Scientist: The target is an RNA-binding S4 domain-containing protein from Alphaproteobacteria.

Target sequence: MRIDRFLFFIRLVKSRTLAQGIVAEGRIRIDGRRAAKPSEEVREGSVIALPLRGEVRVIRVLTLPKRRGPPAEARAHYDEIPANVSQENGGD

Starting antibody Fv: VH: EVQLLESGGGLVQPGGSLRLSCAASGFIVSDYIISWVRQAPGKGLEWVSAIPPGTDTTYYADSVKGRFTISRDNSKNTLYLQMNSLRAEDTAVYYCAKYDNFRYYWGQGTLVTVSS VL: DIQMTQSPSSLSASVGDRVTITCRASQSITFYVNWYQQKPGKAPKLLIYAASFLQSGVPSRFSGSGSGTDFTLTISSLQPEDFATYYCQQTFKPLRVTFGQGTKVEIK

The two are predicted to dock like this:
């Protein structure tokens, strides 16, 4: 699944256009590697580091959404990794 | 408070069918990964099936593919496991479990015995 | 599928002993490992999640460590109530979780 669509479907970003912009700025990491394009693949188990509201958030993909669902459904597609754990695991 | 209550276990002959139910309270079943896990008498834990949030895409262990079907009824907040073509090796306690924030929340289990 | 190989299969130990149980994954699963205690006739009880986080209400004598492929559950001072079977579980693939085969801990 494309990273730009994923971020939109899980409600971490309000639009596909904004998701594409964030990826283009080079501030997204997928499995510790910088995402170069909005079309970069996200899969179950992917670890995504992204800047939101002045903080780096690290999430683990649990399942791939089929739609931009309600907030509770959207949140169920990922775990949020605590900052101390993500720092220990190499700057995700 | 999260609670999961399995039911529908019992004695069934080989080749028979049985439907297990998992009634959930304290959460909406369609918002979480829900799984069936079984344990044969004196044996370890074996994952059987899972259903992801917000979709009817289903996942199965190889040992049960084509015989078992996981589903849910959102109006009853209940998960089901339809078991067909049952075999003696399907004898086990069947648990349903909810995944949330790195953790499983387990039900009490229901016993299925497949014996002639 | 991600195989979880647990060792030993069983052990006997005395009250007060330090007990170590290991689990090896067939591929890197980073830190997505849970540890469970199970007593006869009961559902598994979560002890440790995400390799090293102690579940609320679990005694501090239980600890977990490891990352990548090798994981350890430690009981620092075995108590009589710790007689049980212990399982590791990978949650790296949460739609296809797998368990170790279990370790039976018997008190001498």
């Amino acid at each position: 699944m494309r990273i730009d669509r994923f971020l939109f479907f899980i409600r971490l970003v309000k639009s596909r256009t904004l998701a594409q912009g964030i990826v283009a700025e080079g501030r997204i990491r997928i499995d510790g590697r910088r995402a170069a394009k909005p079309s970069e693949e996200v899969r179950e188990g992917s670890v995504i580091a992204l800047p939101l509201r002045g903080e780096v958030r690290v999430i683990r993909v649990l399942t791939l959404p089929k739609r931009r669902g309600p907030p509770a459904e959207a949140r169920a597609h990922y775990d949020e990794i605590p900052a101390n754990v993500s720092q220990e695991n190499g700057g995700d | 408070e999260v609670q999961l209550l399995e039911s529908g276990g019992g004695l069934v002959q080989p080749g028979g069918s049985l439907r297990l139910s998992c009634a959930a309270s304290g959460f909406i079943v369609s918002d979480y990964i829900i799984s069936w896990v079984r344990q044969a008498p004196g044996k370890g834990l074996e994952w059987v099936s899972a259903i992801p949030p917000g979709t009817d895409t289903t996942y199965y262990a190889d040992s049960v593919k084509g015989r078992f079907t996981i589903s849910r009824d959102n109006s009853k907040n209940t998960l089901y496991l339809q078991m067909n073509s049952l075999r003696a090796e399907d004898t086990a306690v069947y648990y349903c479990a909810k995944y949330d924030n790195f953790r499983y929340y387990w039900g009490q289990g229901t016993l299925v015995t497949v014996s002639s | 599928d991600i195989q979880m190989t647990q060792s030993p299969s069983s052990l006997s130990a005395s009250v007060g002993d330090r007990v170590t149980i290991t689990c090896r994954a067939s591929q890197s699963i980073t830190f997505y490992v849970n540890w469970y205690q199970q007593k006869p006739g009961k559902a598994p009880k979560l002890l440790i999640y995400a390799a090293s986080f102690l579940q609320s209400g679990v005694p501090s004598r239980f600890s977990g460590s490891g990352s990548g492929t090798d994981f350890t559950l430690t009981i620092s001072s075995l108590q009589p109530e710790d007689f049980a079977t212990y399982y590791c579980q990978q949650t790296f693939k949460p739609l296809r979780v797998t368990f170790g085969q279990g370790t039976k801990v018997e008190i001498k």

All structures and outcomes here are computed predictions, and none has been tested experimentally.

Numbering each chain sequentially, what does heavy I34→M in CDR-H1 do?

Colleague: Computed binding is essentially unchanged. Neither side chain holds a contact with the target, and although nearby heavy Y32 now rests against target A76, that brings no evident benefit. The starting sequence remains the working design.

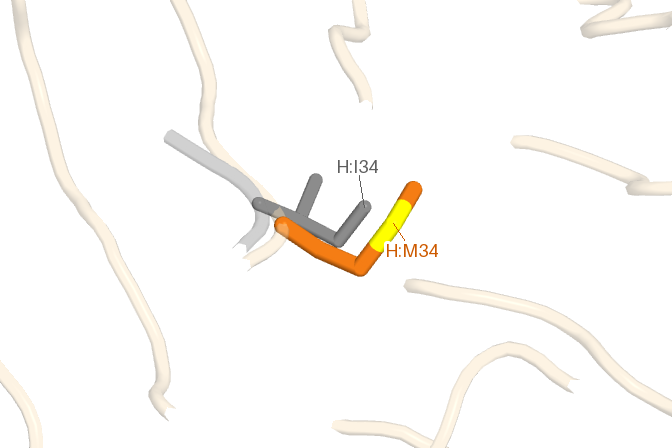
Heavy I34→M, with no target residue near enough to draw; close-ups show the old side chain in gray, the new one in orange and target residues in blue. In every panel, a dashed line is a polar contact in that particular model; a bond that most other predictions lack is treated as absent in the text.

Scientist: What about light F92→Y, in CDR-L3?

Colleague: It scores level with the working design and is not kept. This residue hydrogen-bonds to target R60 through its backbone, which tyrosine does just as phenylalanine does.

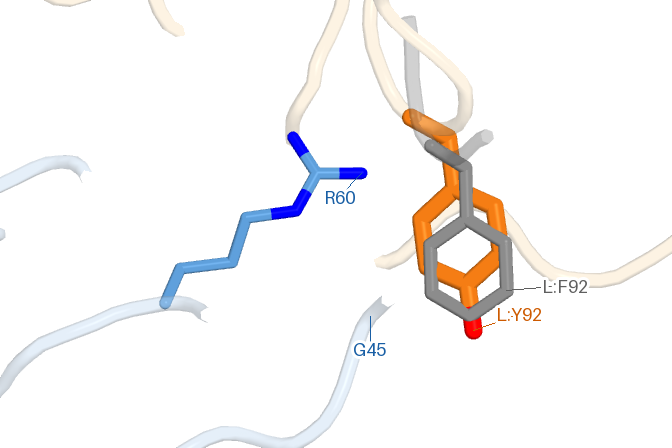
Light F92→Y with target G45 and R60.

Scientist: How does heavy Y59→N fare, in CDR-H2?

Colleague: It is predicted to bind about equally well. The tyrosine's hydrogen bond to target E44 disappears, and the shorter asparagine makes no replacement, so that bond probably contributes little. Y59 stays.

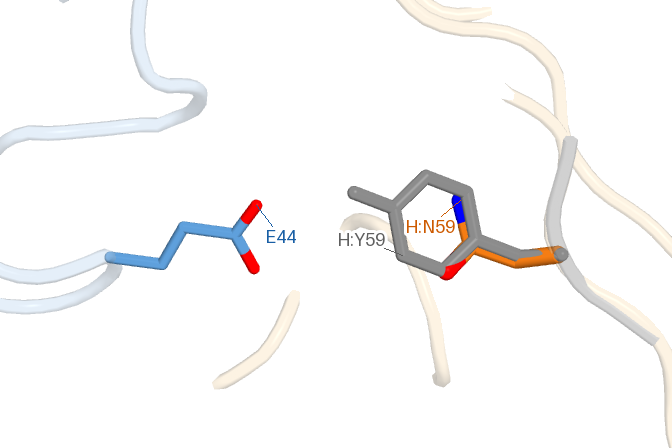
Heavy Y59→N with target E44.

Scientist: And heavy Y59→W?

Colleague: This is computed to be neutral too, and is set aside. Tryptophan also gives up the bond to target E44 without settling against anything else. With small and large replacements both tolerated, the position appears peripheral.

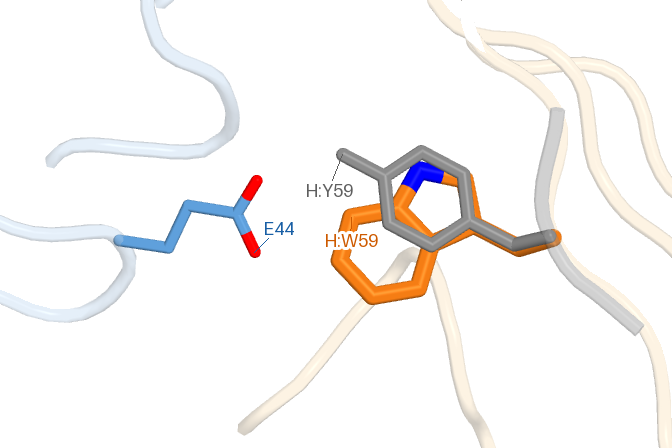
Heavy Y59→W with target E44.

Scientist: What happens with heavy N101→Q, in CDR-H3?

Colleague: It is predicted to stabilize the complex, and this mutant becomes the working design. Asparagine only grazes target D79, whereas glutamine lies against it and hydrogen-bonds to the backbone of target Y78 and E80. The extra methylene plausibly brings the amide within reach of the main chain. Around target R60, light F92 gains packing while light T91 loses its backbone hydrogen bond.

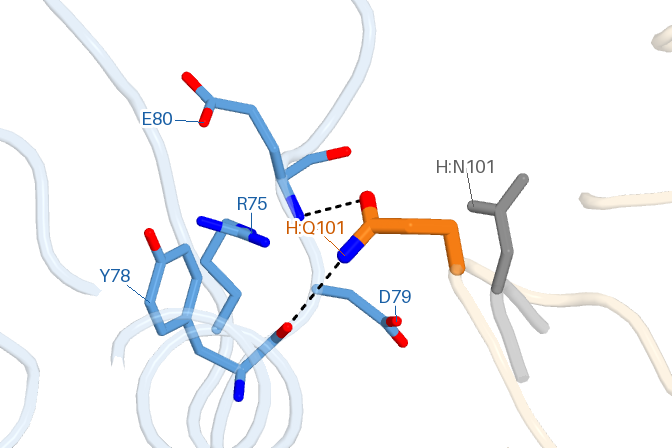
Heavy N101→Q with target R75, Y78, D79 and E80.

Scientist: What comes of heavy Q101→N + light F53→N, the latter in CDR-L2?

Colleague: Computed binding goes down, so neither is kept. Heavy N101 loses the bonds to the target backbone, and light N53 merely brushes target N84 and V85, where phenylalanine packed against the valine. At target R60, hydrogen bonds from heavy Y99 and light T91 return and light F92 packing goes. Undoing the glutamine could explain the decline by itself, so the cost of losing light F53 is unclear.

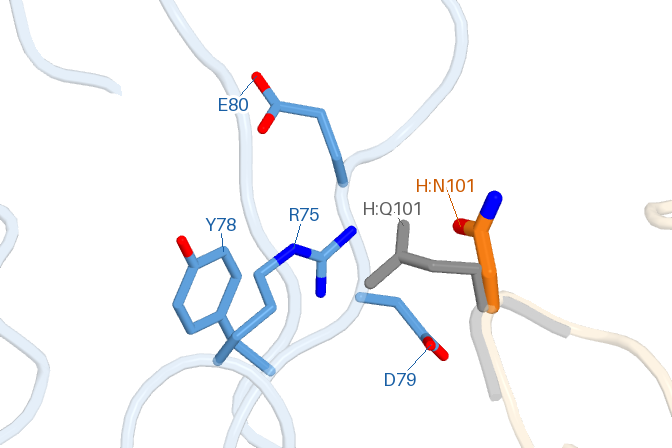
Heavy Q101→N with target R75, Y78, D79 and E80.

Scientist: Does light A50→V, also in CDR-L2, change anything?

Colleague: The mutant scores about the same, and A50 stays. Valine reaches target V85, which alanine does not, and the contacts at target R60 shift as in the previous mutant. However, heavy I33 comes away from target T63 and heavy F102 from target P82, so gains and losses may cancel.

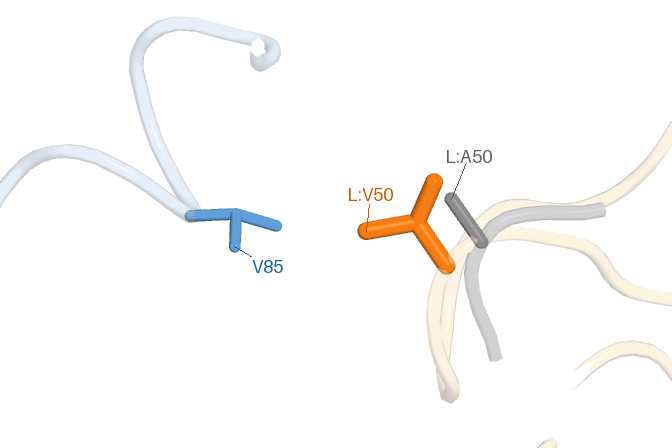
Light A50→V with target V85.

Scientist: How about heavy F102→L + light Y32→G, in CDR-H3 and CDR-L1?

Colleague: The pair is computed to be unfavorable and is dropped. Heavy F102 lies along target D79 through P82, while leucine keeps only D79, adding a backbone hydrogen bond there. Glycine removes the light Y32 ring from target R60, whose other contacts shift in the same way again. Heavy I33 and light L95 also leave target T63. Lost aromatic surface is a likely cause, but neither mutation can be singled out.

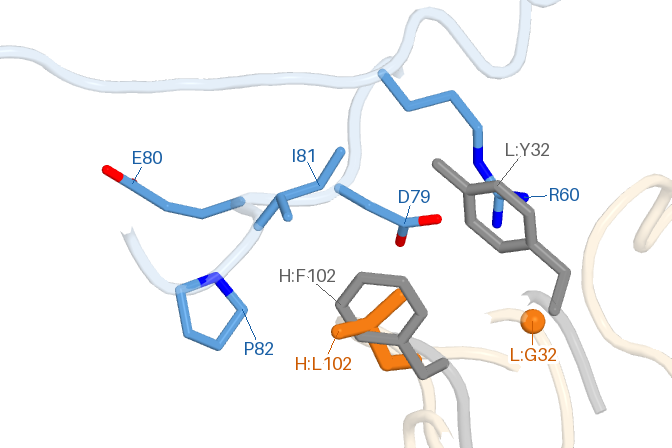
Heavy F102→L + light Y32→G with target R60, D79, E80, I81 and P82.

Scientist: What does heavy Y99→V do, in CDR-H3?

Colleague: It is predicted to destabilize the complex severely, and is not carried forward. Tyrosine sits against target L62 and D79 and hydrogen-bonds to the aspartate. With valine, the antibody has no reliably predicted placement, so new contacts cannot be described. Presumably a short, nonpolar side chain can neither span the gap nor satisfy the carboxylate.

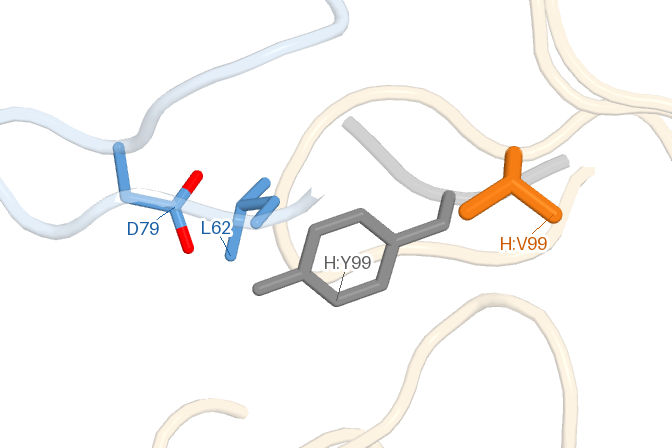
Heavy Y99→V with target L62 and D79.

Scientist: And heavy Y99→R?

Colleague: Computed binding goes up sharply, making this the working design. Arginine replaces the tyrosine's packing and hydrogen bond with a salt bridge to target D79, and light Y32 now hydrogen-bonds to D79 as well. Heavy Q101 loses its bonds to the target backbone, evidently an affordable trade. Taken with tyrosine and valine, this suggests the position needs reach and a hydrogen-bond donor, preferably a positively charged one.

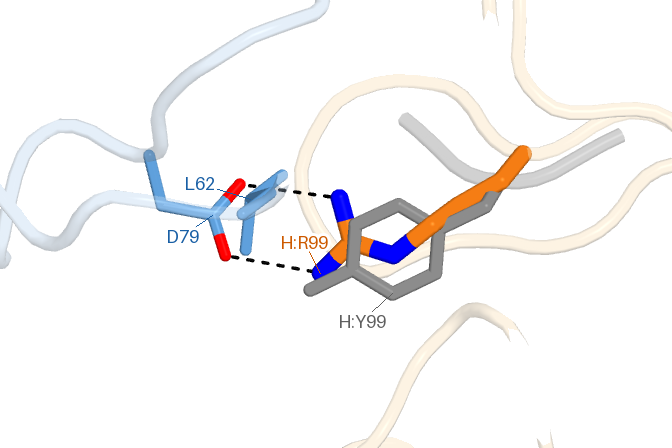
Heavy Y99→R with target L62 and D79.

Scientist: On this background, what does light F92→Y do?

Colleague: Predicted binding holds steady, and F92 stays. Both residues pack against target R60 and hydrogen-bond to it through the backbone, so the added hydroxyl seems to offer nothing.

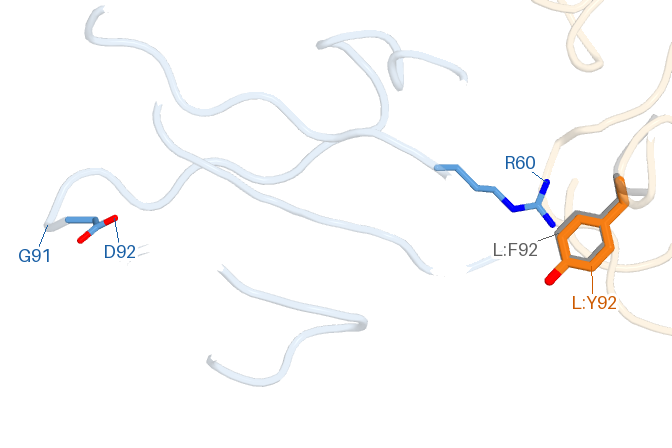
Light F92→Y with target R60, G91 and D92.

Scientist: What about heavy T57→S, in CDR-H2?

Colleague: It scores neither clearly above nor below the working design, and is not adopted. Threonine has no lasting target contact, and serine only skims target K66. Exchanging one small, neutral alcohol for another apparently gives the lysine little.

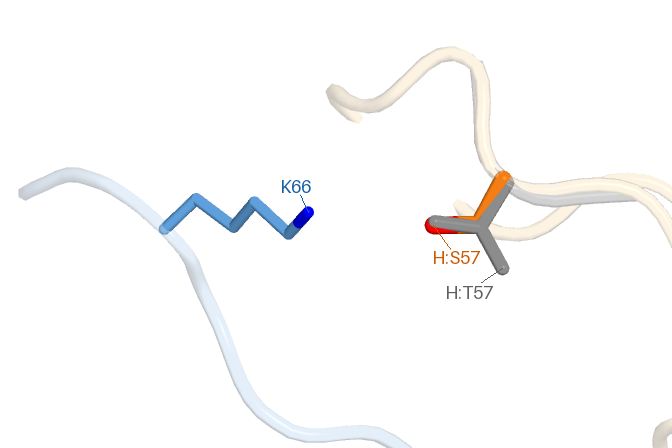
Heavy T57→S with target K66.

Scientist: And heavy T55→S + T57→D, in that same loop?

Colleague: This mutant is predicted to bind better, and both mutations enter the working design. Heavy D57 forms a salt bridge with K66, in a target loop, while position 55 just brushes that lysine as either threonine or serine. The charge pairing is the likelier explanation, especially as serine at 57 made no difference, but neither mutation appears alone.

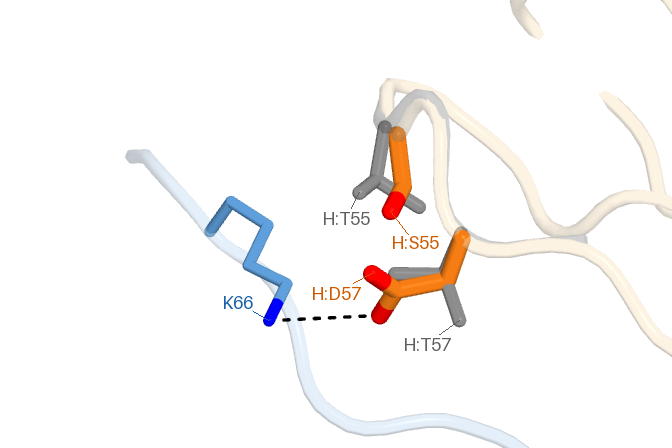
Heavy T55→S + T57→D with target K66.

Scientist: How does heavy P53→L fare, also in CDR-H2?

Colleague: It is computed to be strongly unfavorable, so proline stays. Proline nestles against target T63 and the helix residues A76 and H77. Leucine keeps the helix contacts and adds target E73 but leaves T63, as do heavy I33 and P52. The bulkier side chain may push the loop away, or the loop may need proline's rigidity.

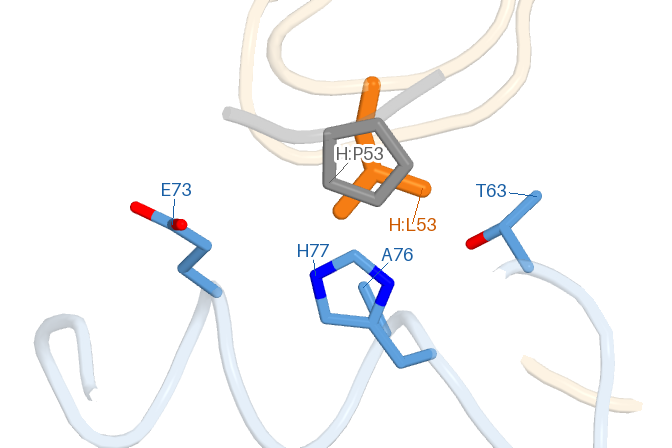
Heavy P53→L with target T63, E73, A76 and H77.

Scientist: What does heavy D31→E do, in CDR-H1?

Colleague: Computed binding hardly moves, and D31 stays. Both residues lie against A72 and E73 on the target helix. Glutamate eases the close approach of like charges between heavy D31 and target E73, but with no evident gain, perhaps because it is still an acid beside an acid.

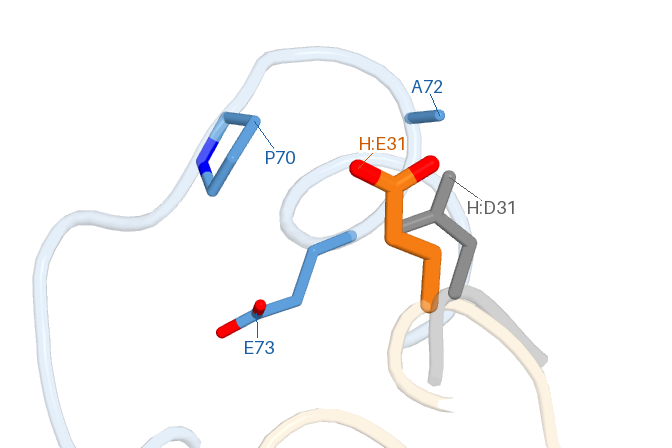
Heavy D31→E with target P70, A72 and E73.

Scientist: Which design comes out best overall?

Colleague: The one carrying heavy T55→S + T57→D + Y99→R + N101→Q, with the light chain unchanged. It is predicted to bind far better than the start, with a confidently modelled interface.

Final sequence: VH: EVQLLESGGGLVQPGGSLRLSCAASGFIVSDYIISWVRQAPGKGLEWVSAIPPGSDDTYYADSVKGRFTISRDNSKNTLYLQMNSLRAEDTAVYYCAKRDQFRYYWGQGTLVTVSS VL: DIQMTQSPSSLSASVGDRVTITCRASQSITFYVNWYQQKPGKAPKLLIYAASFLQSGVPSRFSGSGSGTDFTLTISSLQPEDFATYYCQQTFKPLRVTFGQGTKVEIK

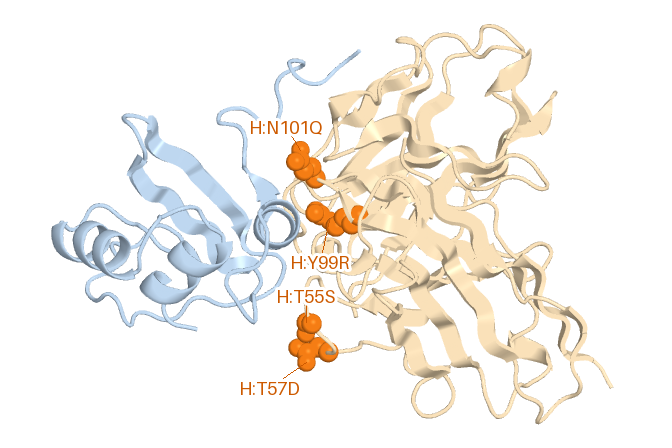
The whole final complex, with the target in pale blue, the binder in pale orange and side chains that differ from the start as orange spheres.

Scientist: So what does this target want from a binder?

Colleague: The predictions favor complementary charges at particular spots. Target D79, on a strand, is best served by a long, positive side chain, heavy R99, supported by a hydrogen bond from light Y32. Target K66 appears to suit an acid at heavy 57. At heavy 101, glutamine is favored over asparagine, though that comparison precedes R99, and in the final design it rests against target R75 instead of bonding to the backbone.

They also favor close packing around target L62 and T63. Compact heavy P53 fits between T63 and the helix, heavy I33 and P52 and light L95 join it at T63, and heavy R99 and light P94 cover L62. Aromatic rings supply much of the rest, though their individual worth is unresolved: heavy F102 on target D79, light Y32 and F92 on target R60, and light F31 and F53 on target V85.

The predictions argue against a short, nonpolar residue at heavy 99, leucine at heavy 53, and removing the heavy F102 and light Y32 rings together. The substitutions at heavy 31, 34 and 59 and light 50 and 92 make little difference, so gaining or losing a contact does not by itself change predicted binding.